Side-chain requirements of a minibinder against SdhE

The site addressed on the FAD assembly factor SdhE, from Hyphomicrobiales, posed a problem of mixed chemistry. Along a helix and the loop following it, aromatic rings lay among basic side chains and polar backbone groups. A partner had to cover nonpolar surface without stranding the neighboring charges away from water.

Target sequence: MNMRDCNVTTPADRDSTPADESRRRKLGFRCWHRGTREMDLLLGRFADANLAAMSDAEVAELERLVEAPDPELFGWIAGTRPVPANYDTPMLAAIRDFHRRHPVSGAI

Starting binder, 91 residues: SAAYARRARRRVLRKLRESGGRFTPEVQEEMREAIRVNVPGVLNEDEIDEAVRFIIRDDRAYNAFIRMLLEGTPRAKKEFYDAYVDVKFDQ

The predicted pose of the binder on its target:
């Protein structure tokens, strides 16, 4: 009997492909691996809560935002530094709103 | 300290030269320590172990690691981290 079922493992979900899942897992990993407790919790918790529901455009914006140096990114989110126009985006606003609703403990 | 981090990088290069380029258990332990102190707080011990395995098996991770050992700059350290992440999520 020849094998007829050579590649049908699951139906393709129009909202999720292996490449899309890998891209999001990579971004979530980067959000959790910033190197300080505050930034790990801030970006990691935001990613855990929101990343699965983001559009491709929102994912691309978060990918760009996490390339910014963390001292600047933290200052923008915490409101201690002015936000440059090219980072003043709905994604940054969403992260600031999330932080306001879910503050990171362990202040210094 | 920066001095300790530099010495850790230099030890890896020396032990690799002494082993003829082989990743003996002693070389791998020095590689883990160099990652631990040159990229502190970013990777846990399981991820550091994984990074060493990638360095041994993947040219991108290897080349970025060697550059970090030689240069020791923040840019080279970030490029090593980026290579590790790329290898991890391309598998």
């Amino acid at each position: 009997m020849n094998m007829r079922d050579c590649n049908v493992t699951t139906p393709a979900d129009r909202d999720s492909t292996p490449a899309d899942e890998s891209r999001r897992r990579k971004l979530g990993f980067r959000c959790w691996h910033r190197g300080t407790r505050e930034m790990d919790l801030l970006l990691g918790r935001f990613a855990d809560a929101n990343l699965a529901a983001m559009s491709d455009a929102e994912v691309a914006e978060l990918e760009r935002l996490v390339e910014a140096p963390d001292p600047e990114l933290f200052g923008w989110i915490a409101g201690t530094r002015p936000v440059p126009a090219n980072y003043d985006t709905p994604m940054l606003a969403a992260i600031r709103d999330f932080h306001r609703r879910h503050p990171v403990s362990g202040a210094i | 300290s920066a001095a300790y981090a530099r010495r850790a990088r230099r030890r890896v290069l020396r032990k690799l030269r002494e082993s003829g380029g082989r990743f003996t258990p002693e070389v791998q332990e020095e590689m883990r320590e160099a990652i631990r102190v040159n990229v502190p707080g970013v990777l846990n011990e399981d991820e550091i172990d994984e990074a060493v395995r990638f360095i041994i098996r993947d040219d991108r991770a290897y080349n970025a690691f060697i550059r970090m050992l030689l240069e020791g700059t923040p840019r080279a350290k970030k490029e090593f981290y980026d290579a590790y992440v790329d290898v991890k999520f391309d598998q």

All structures and binding outcomes described here were computed, and none was measured. The starting binder faced the site with helix 5, helix 3 and a loop preceding helix 3. Each variant was made from the running best and compared with it. Mutated residues always belong to the binder, and the residues they contact belong to the target.

1. P40T and G41V altered two loop residues that only grazed target G35. Should both be made, recognition of the target was predicted to deteriorate. T40 still grazed G35 and V41 settled against H33, but binder V42 and Y81 lost their hold on H33, with Y81 now resting on F29. The new loop contact apparently came at the expense of existing ones.

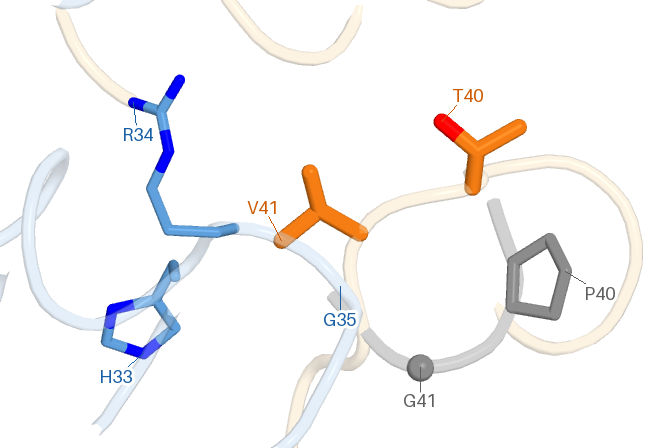
P40T and G41V near target H33, R34 and G35, with the old binder overlaid on the new pose, old side chains gray, new ones orange and target residues blue. Only one of the repeated predictions is pictured each time, with dashes for its possible hydrogen bonds; the discussion ignores those that don't recur across predictions.

2. P40H changed the same proline beside G35, while K88F replaced a helix 5 lysine lying against target F29. The variant's affinity was estimated to be far lower than that of the running best. No reliable bound arrangement emerged, so there were no contacts to explain the loss or assign it to either mutation.

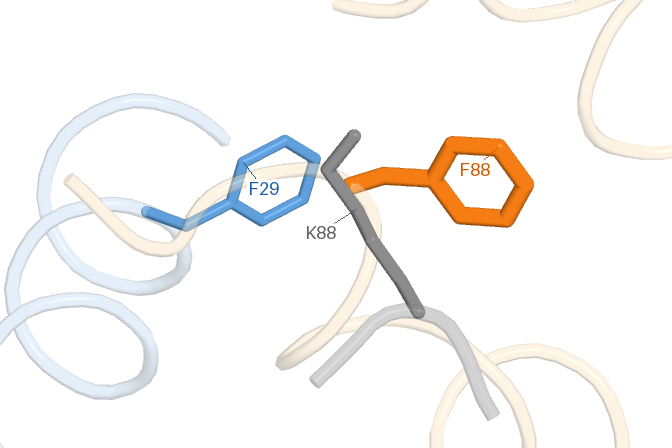
K88F beside target F29, superposed on the earlier pose.

3. V42I enlarged a loop valine resting on target H33. F89L removed a helix 5 ring that lay across R25, K26 and F29, at a position whose backbone hydrogen-bonded to S22. In the model, this variant engaged the target much less strongly than the running best did, and could not be placed with confidence. Leucine may have covered too little of that broad patch, although V42I could also have contributed.

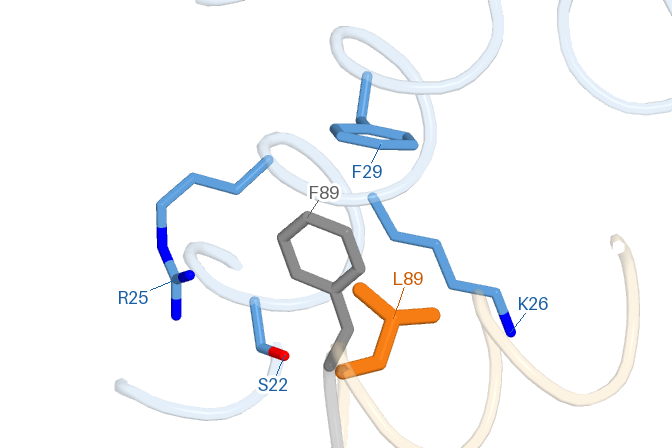
F89L with target S22, R25, K26 and F29, superposed on the earlier pose.

4. V42L again changed the valine on H33, and D86N neutralized a helix 5 aspartate that formed a salt bridge with target K26. The computed effect on binding was strongly unfavorable. The complex was left undefined; the missing charge pair and the reshaped loop side chain were both plausible causes.

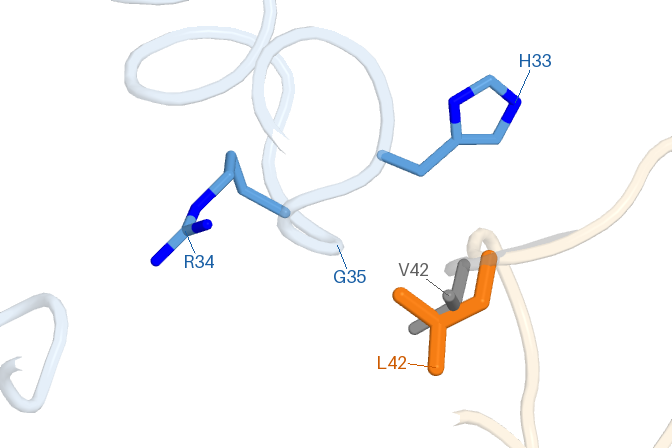
V42L near target H33, R34 and G35.

5. L43V shortened a loop leucine that brushed target H33. Y81V replaced a helix 5 tyrosine that lay against H33 and hydrogen-bonded to its backbone. With both made, recognition was expected to deteriorate sharply. No dependable pose was found, perhaps because two short, branched side chains could not span the distance to the target.

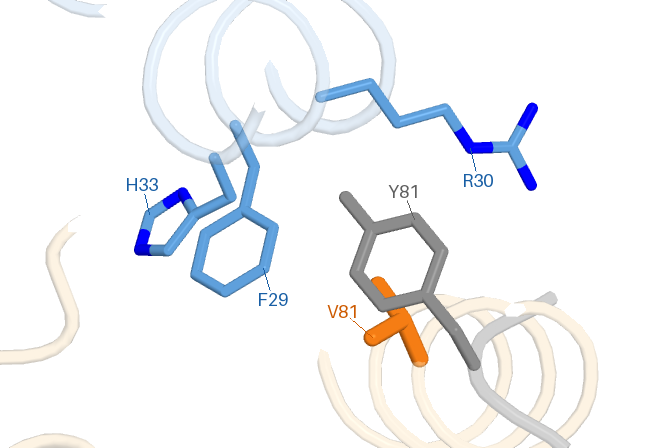
Y81V near target F29, R30 and H33.

6. E47N changed a helix 3 glutamate that contacted target F29 and H33 and hydrogen-bonded to the latter. Affinity was estimated to be lower than that of the running best. N47 only skimmed both residues, and the hydrogen bond was gone. Asparagine is neutral and one carbon shorter, so the position probably needed glutamate's reach, its charge or both.

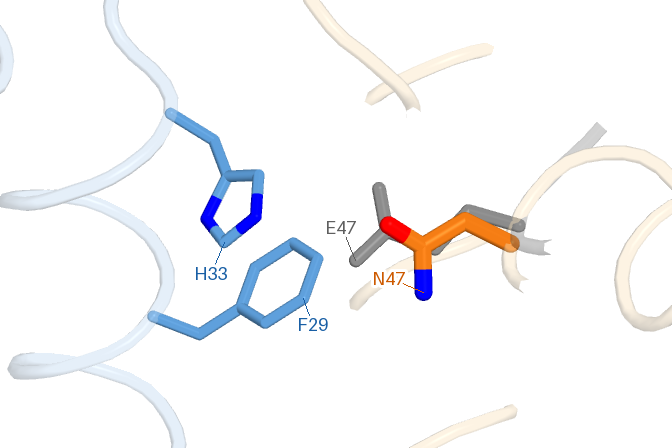
E47N beside target F29 and H33.

7. V42R and N44R introduced arginines into the loop, where V42 had rested on H33 and N44 had no persistent partner. The modelled variant engaged the target less strongly than the running best did. R42 reached target G35 and T36 and formed a salt bridge with target D40, while R44 just brushed H33. The new charge pair may not have repaid the loss of V42's contact with H33, or the added positive charge near a basic site.

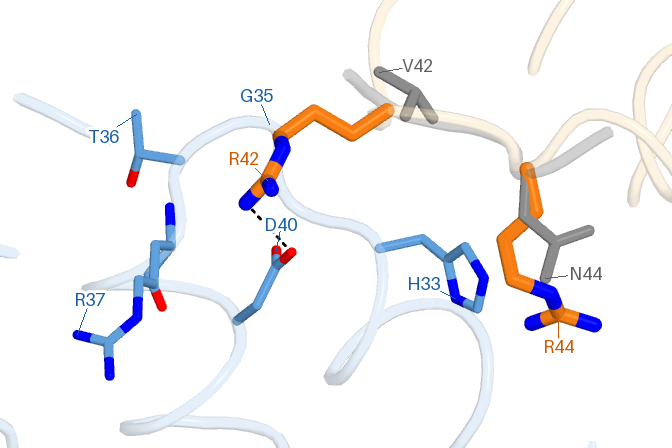
V42R and N44R with target H33, G35, T36, R37 and D40.

8. Y81F removed the hydroxyl from the tyrosine that touched target H33 and hydrogen-bonded to its backbone. The predicted effect on binding was favorable, and the variant became the running best. F81 gave up the hydrogen bond but lay against both F29 and H33. Without a hydroxyl to satisfy, the ring was presumably free to sit better against the two target rings.

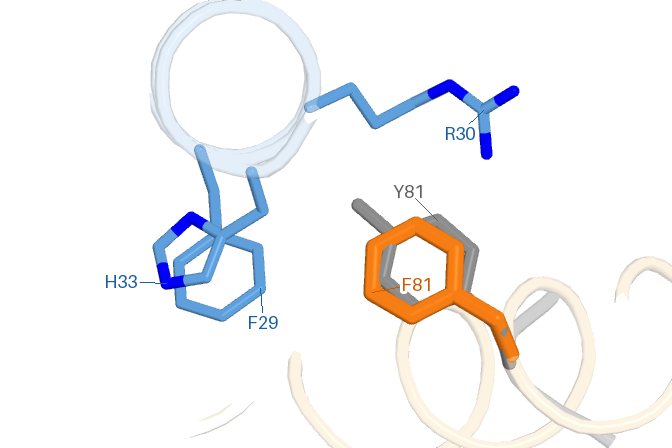
Y81F near target F29, R30 and H33.

9. N44W placed a large ring at the unengaged loop position, and V85I lengthened a helix 5 valine that contacted target K26, F29 and R30. Should both be made, recognition was predicted to improve, and both were carried forward. I85 kept the same partners, while W44 merely grazed H33. Binder L43 now rested on F29, and binder D90 gained a salt bridge with K26. The interface seemed to have closed more fully, though neither mutation could be credited alone.

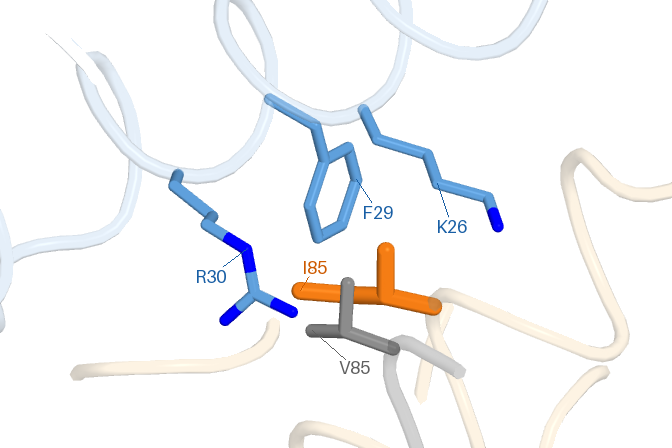
V85I with target K26, F29 and R30.

10. I85V restored valine at the position contacting K26, F29 and R30, while F89R replaced the ring spanning R25, K26 and F29. Affinity was estimated to be far below that of the running best, and no credible pose remained. Since V85 had supported a pose earlier, suspicion fell mainly on R89, which would have brought positive charge up to target R25 and K26.

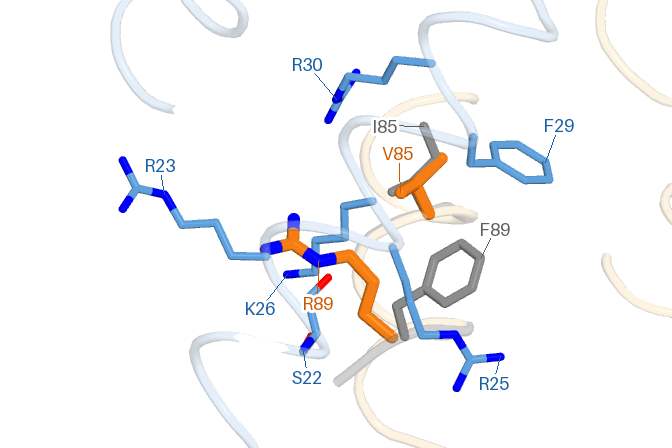
F89R and I85V near target R25, K26, F29 and R30, superposed on the earlier pose.

11. G41N added a side chain to the glycine skimming target G35, and I85D made the residue on K26, F29 and R30 acidic. This variant was computed to engage the target far less strongly than the running best did. Its placement was uncertain. Despite the nearby basic groups, a carboxylate would probably have been costly to bury against F29, and losing glycine may also have strained the loop.

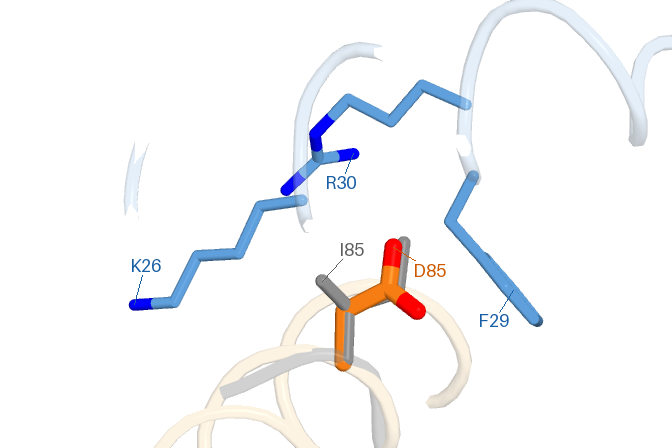
I85D with target K26, F29 and R30, superposed on the earlier pose.

12. L43V, this time alone, shortened the loop leucine that now lay on target F29. Its predicted effect on binding was markedly unfavorable. V43 kept no lasting contact with the target, and a new hydrogen bond from binder D90 to target S22 did not compensate. Leucine's extra length was evidently needed to reach F29.

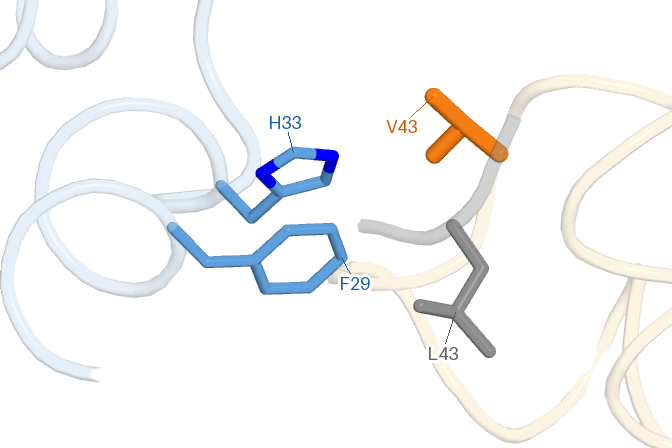
L43V near target F29 and H33.

13. I85N put an amide at the position touching K26, F29 and R30, and D90E lengthened the loop aspartate paired with target K26. With both made, recognition was expected to deteriorate severely. No bound geometry could be trusted. Because D90E retained its charge, the loss of nonpolar surface at position 85 was the likelier cause, as with aspartate there.

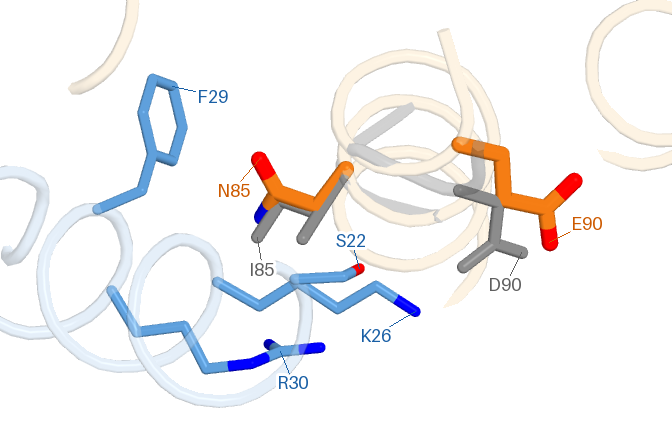
I85N and D90E with target S22, K26, F29 and R30, superposed on the earlier pose.

14. F81D and F89L removed two helix 5 rings, the first lying on target F29 and H33 and the second on R25, K26 and F29. Estimated affinity was much lower than that of the running best, with no convincing pose. Both mutations withdrew aromatic cover from F29, which probably mattered, but their shares could not be separated.

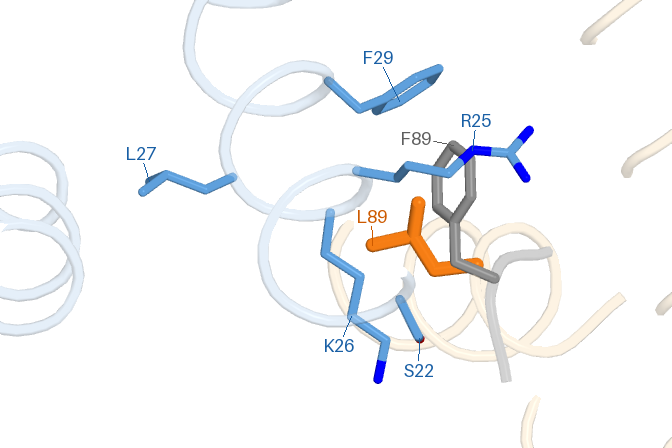
F89L near target S22, R25, K26 and F29, superposed on the earlier pose.

15. V42Q replaced the loop valine, by now only brushing target H33 and G35, and Y84F removed the hydroxyl from a helix 5 tyrosine on F29. In the model, the variant engaged the target more strongly than the running best did, and both mutations were retained. Q42 hydrogen-bonded to the backbone of H33, while F84 stayed on F29. The gain could have come from the new bond, the less polar ring or both.

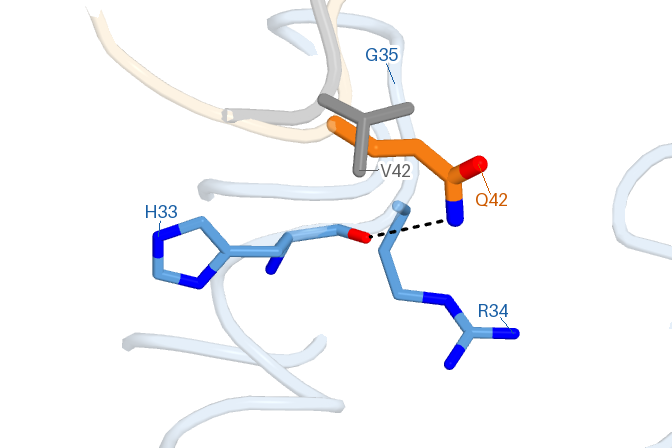
V42Q beside target H33, R34 and G35.

16. G41Y put a bulky ring on the glycine near target G35, and E47S truncated the glutamate that contacted F29 and hydrogen-bonded to H33. The computed effect on binding was heavily unfavorable. Y41 only skimmed H33, R34 and G35, S47 scarcely reached F29, and binder F81 lost contact with H33. As with asparagine, a shorter, neutral residue at position 47 appeared unable to hold H33, though Y41 may have added to the loss.

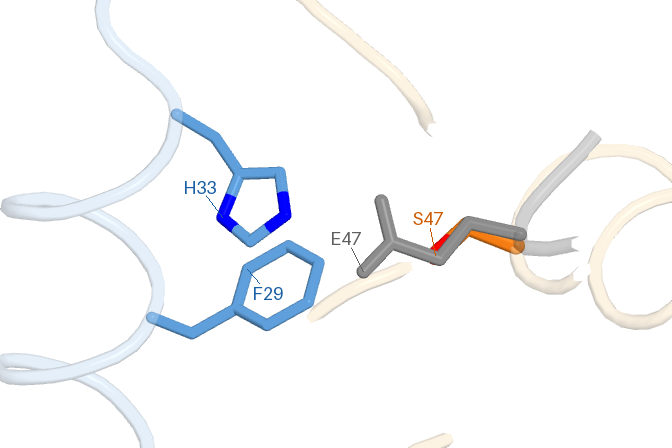
E47S beside target F29 and H33.

17. F81L exchanged the ring on target F29 and H33 for an aliphatic side chain, and F84Y returned the hydroxyl to the other ring on F29. Should both be made, recognition was predicted to deteriorate greatly. L81 had no stable contact, whereas Y84 stayed on F29, and binder Q42 gained a hydrogen bond to the backbone of target R34. The disengagement of position 81 was the likelier cause, suggesting that hydrophobicity without a ring was insufficient there.

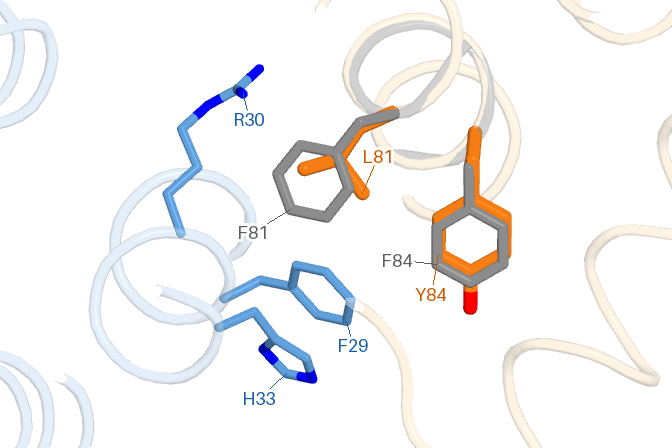
F81L and F84Y near target F29, R30 and H33.

The best design overall was variant 15, which carried V42Q, N44W, Y81F, Y84F and V85I. It had a confidently modelled interface and was predicted to bind far better than the starting design.

Final binder: SAAYARRARRRVLRKLRESGGRFTPEVQEEMREAIRVNVPGQLWEDEIDEAVRFIIRDDRAYNAFIRMLLEGTPRAKKEFFDAFIDVKFDQ

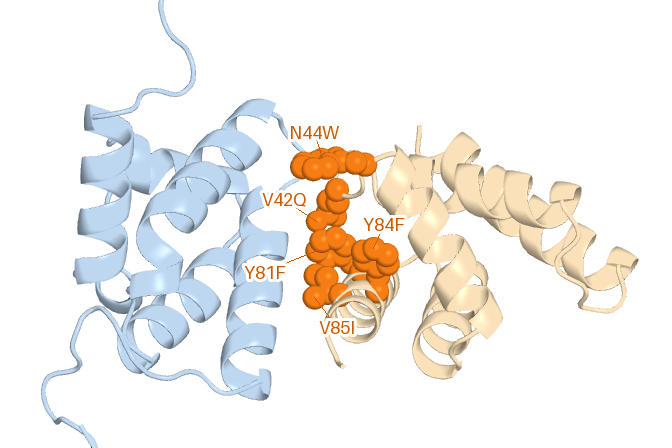
The whole final complex, with the target pale blue, the binder pale orange and side chains differing from the start shown as orange spheres.

Taken together, the predictions favored a largely nonpolar enclosure of target F29, built from binder L43, F81, F84, I85 and F89 and bordered by E47 and K88. Single mutations supported leucine over valine at 43, glutamate over asparagine at 47 and phenylalanine over tyrosine at 81. The preferences for a branched hydrophobic residue at 85 and a ring at 89 rested on paired mutations and were less certain.

Target H33 formed a second focus, contacted in the final model by binder W44 and F81 and hydrogen-bonded by E47 and, at its backbone, by Q42. Around these contacts, binder D86 and D90 paired with target K26, and binder D82 with target R30. Binder K78 paired with target E67, despite lying near the like charge of R30.

The predictions argued against shortening residues 43 or 47, removing the rings at 81 or 89, and placing polar groups at 85. More tentatively, they disfavored replacing P40 or G41 and adding arginines at 42 and 44. They favored hydrophobic side chains long enough to reach F29, hydrogen-bond partners for H33, and acidic groups at the rim.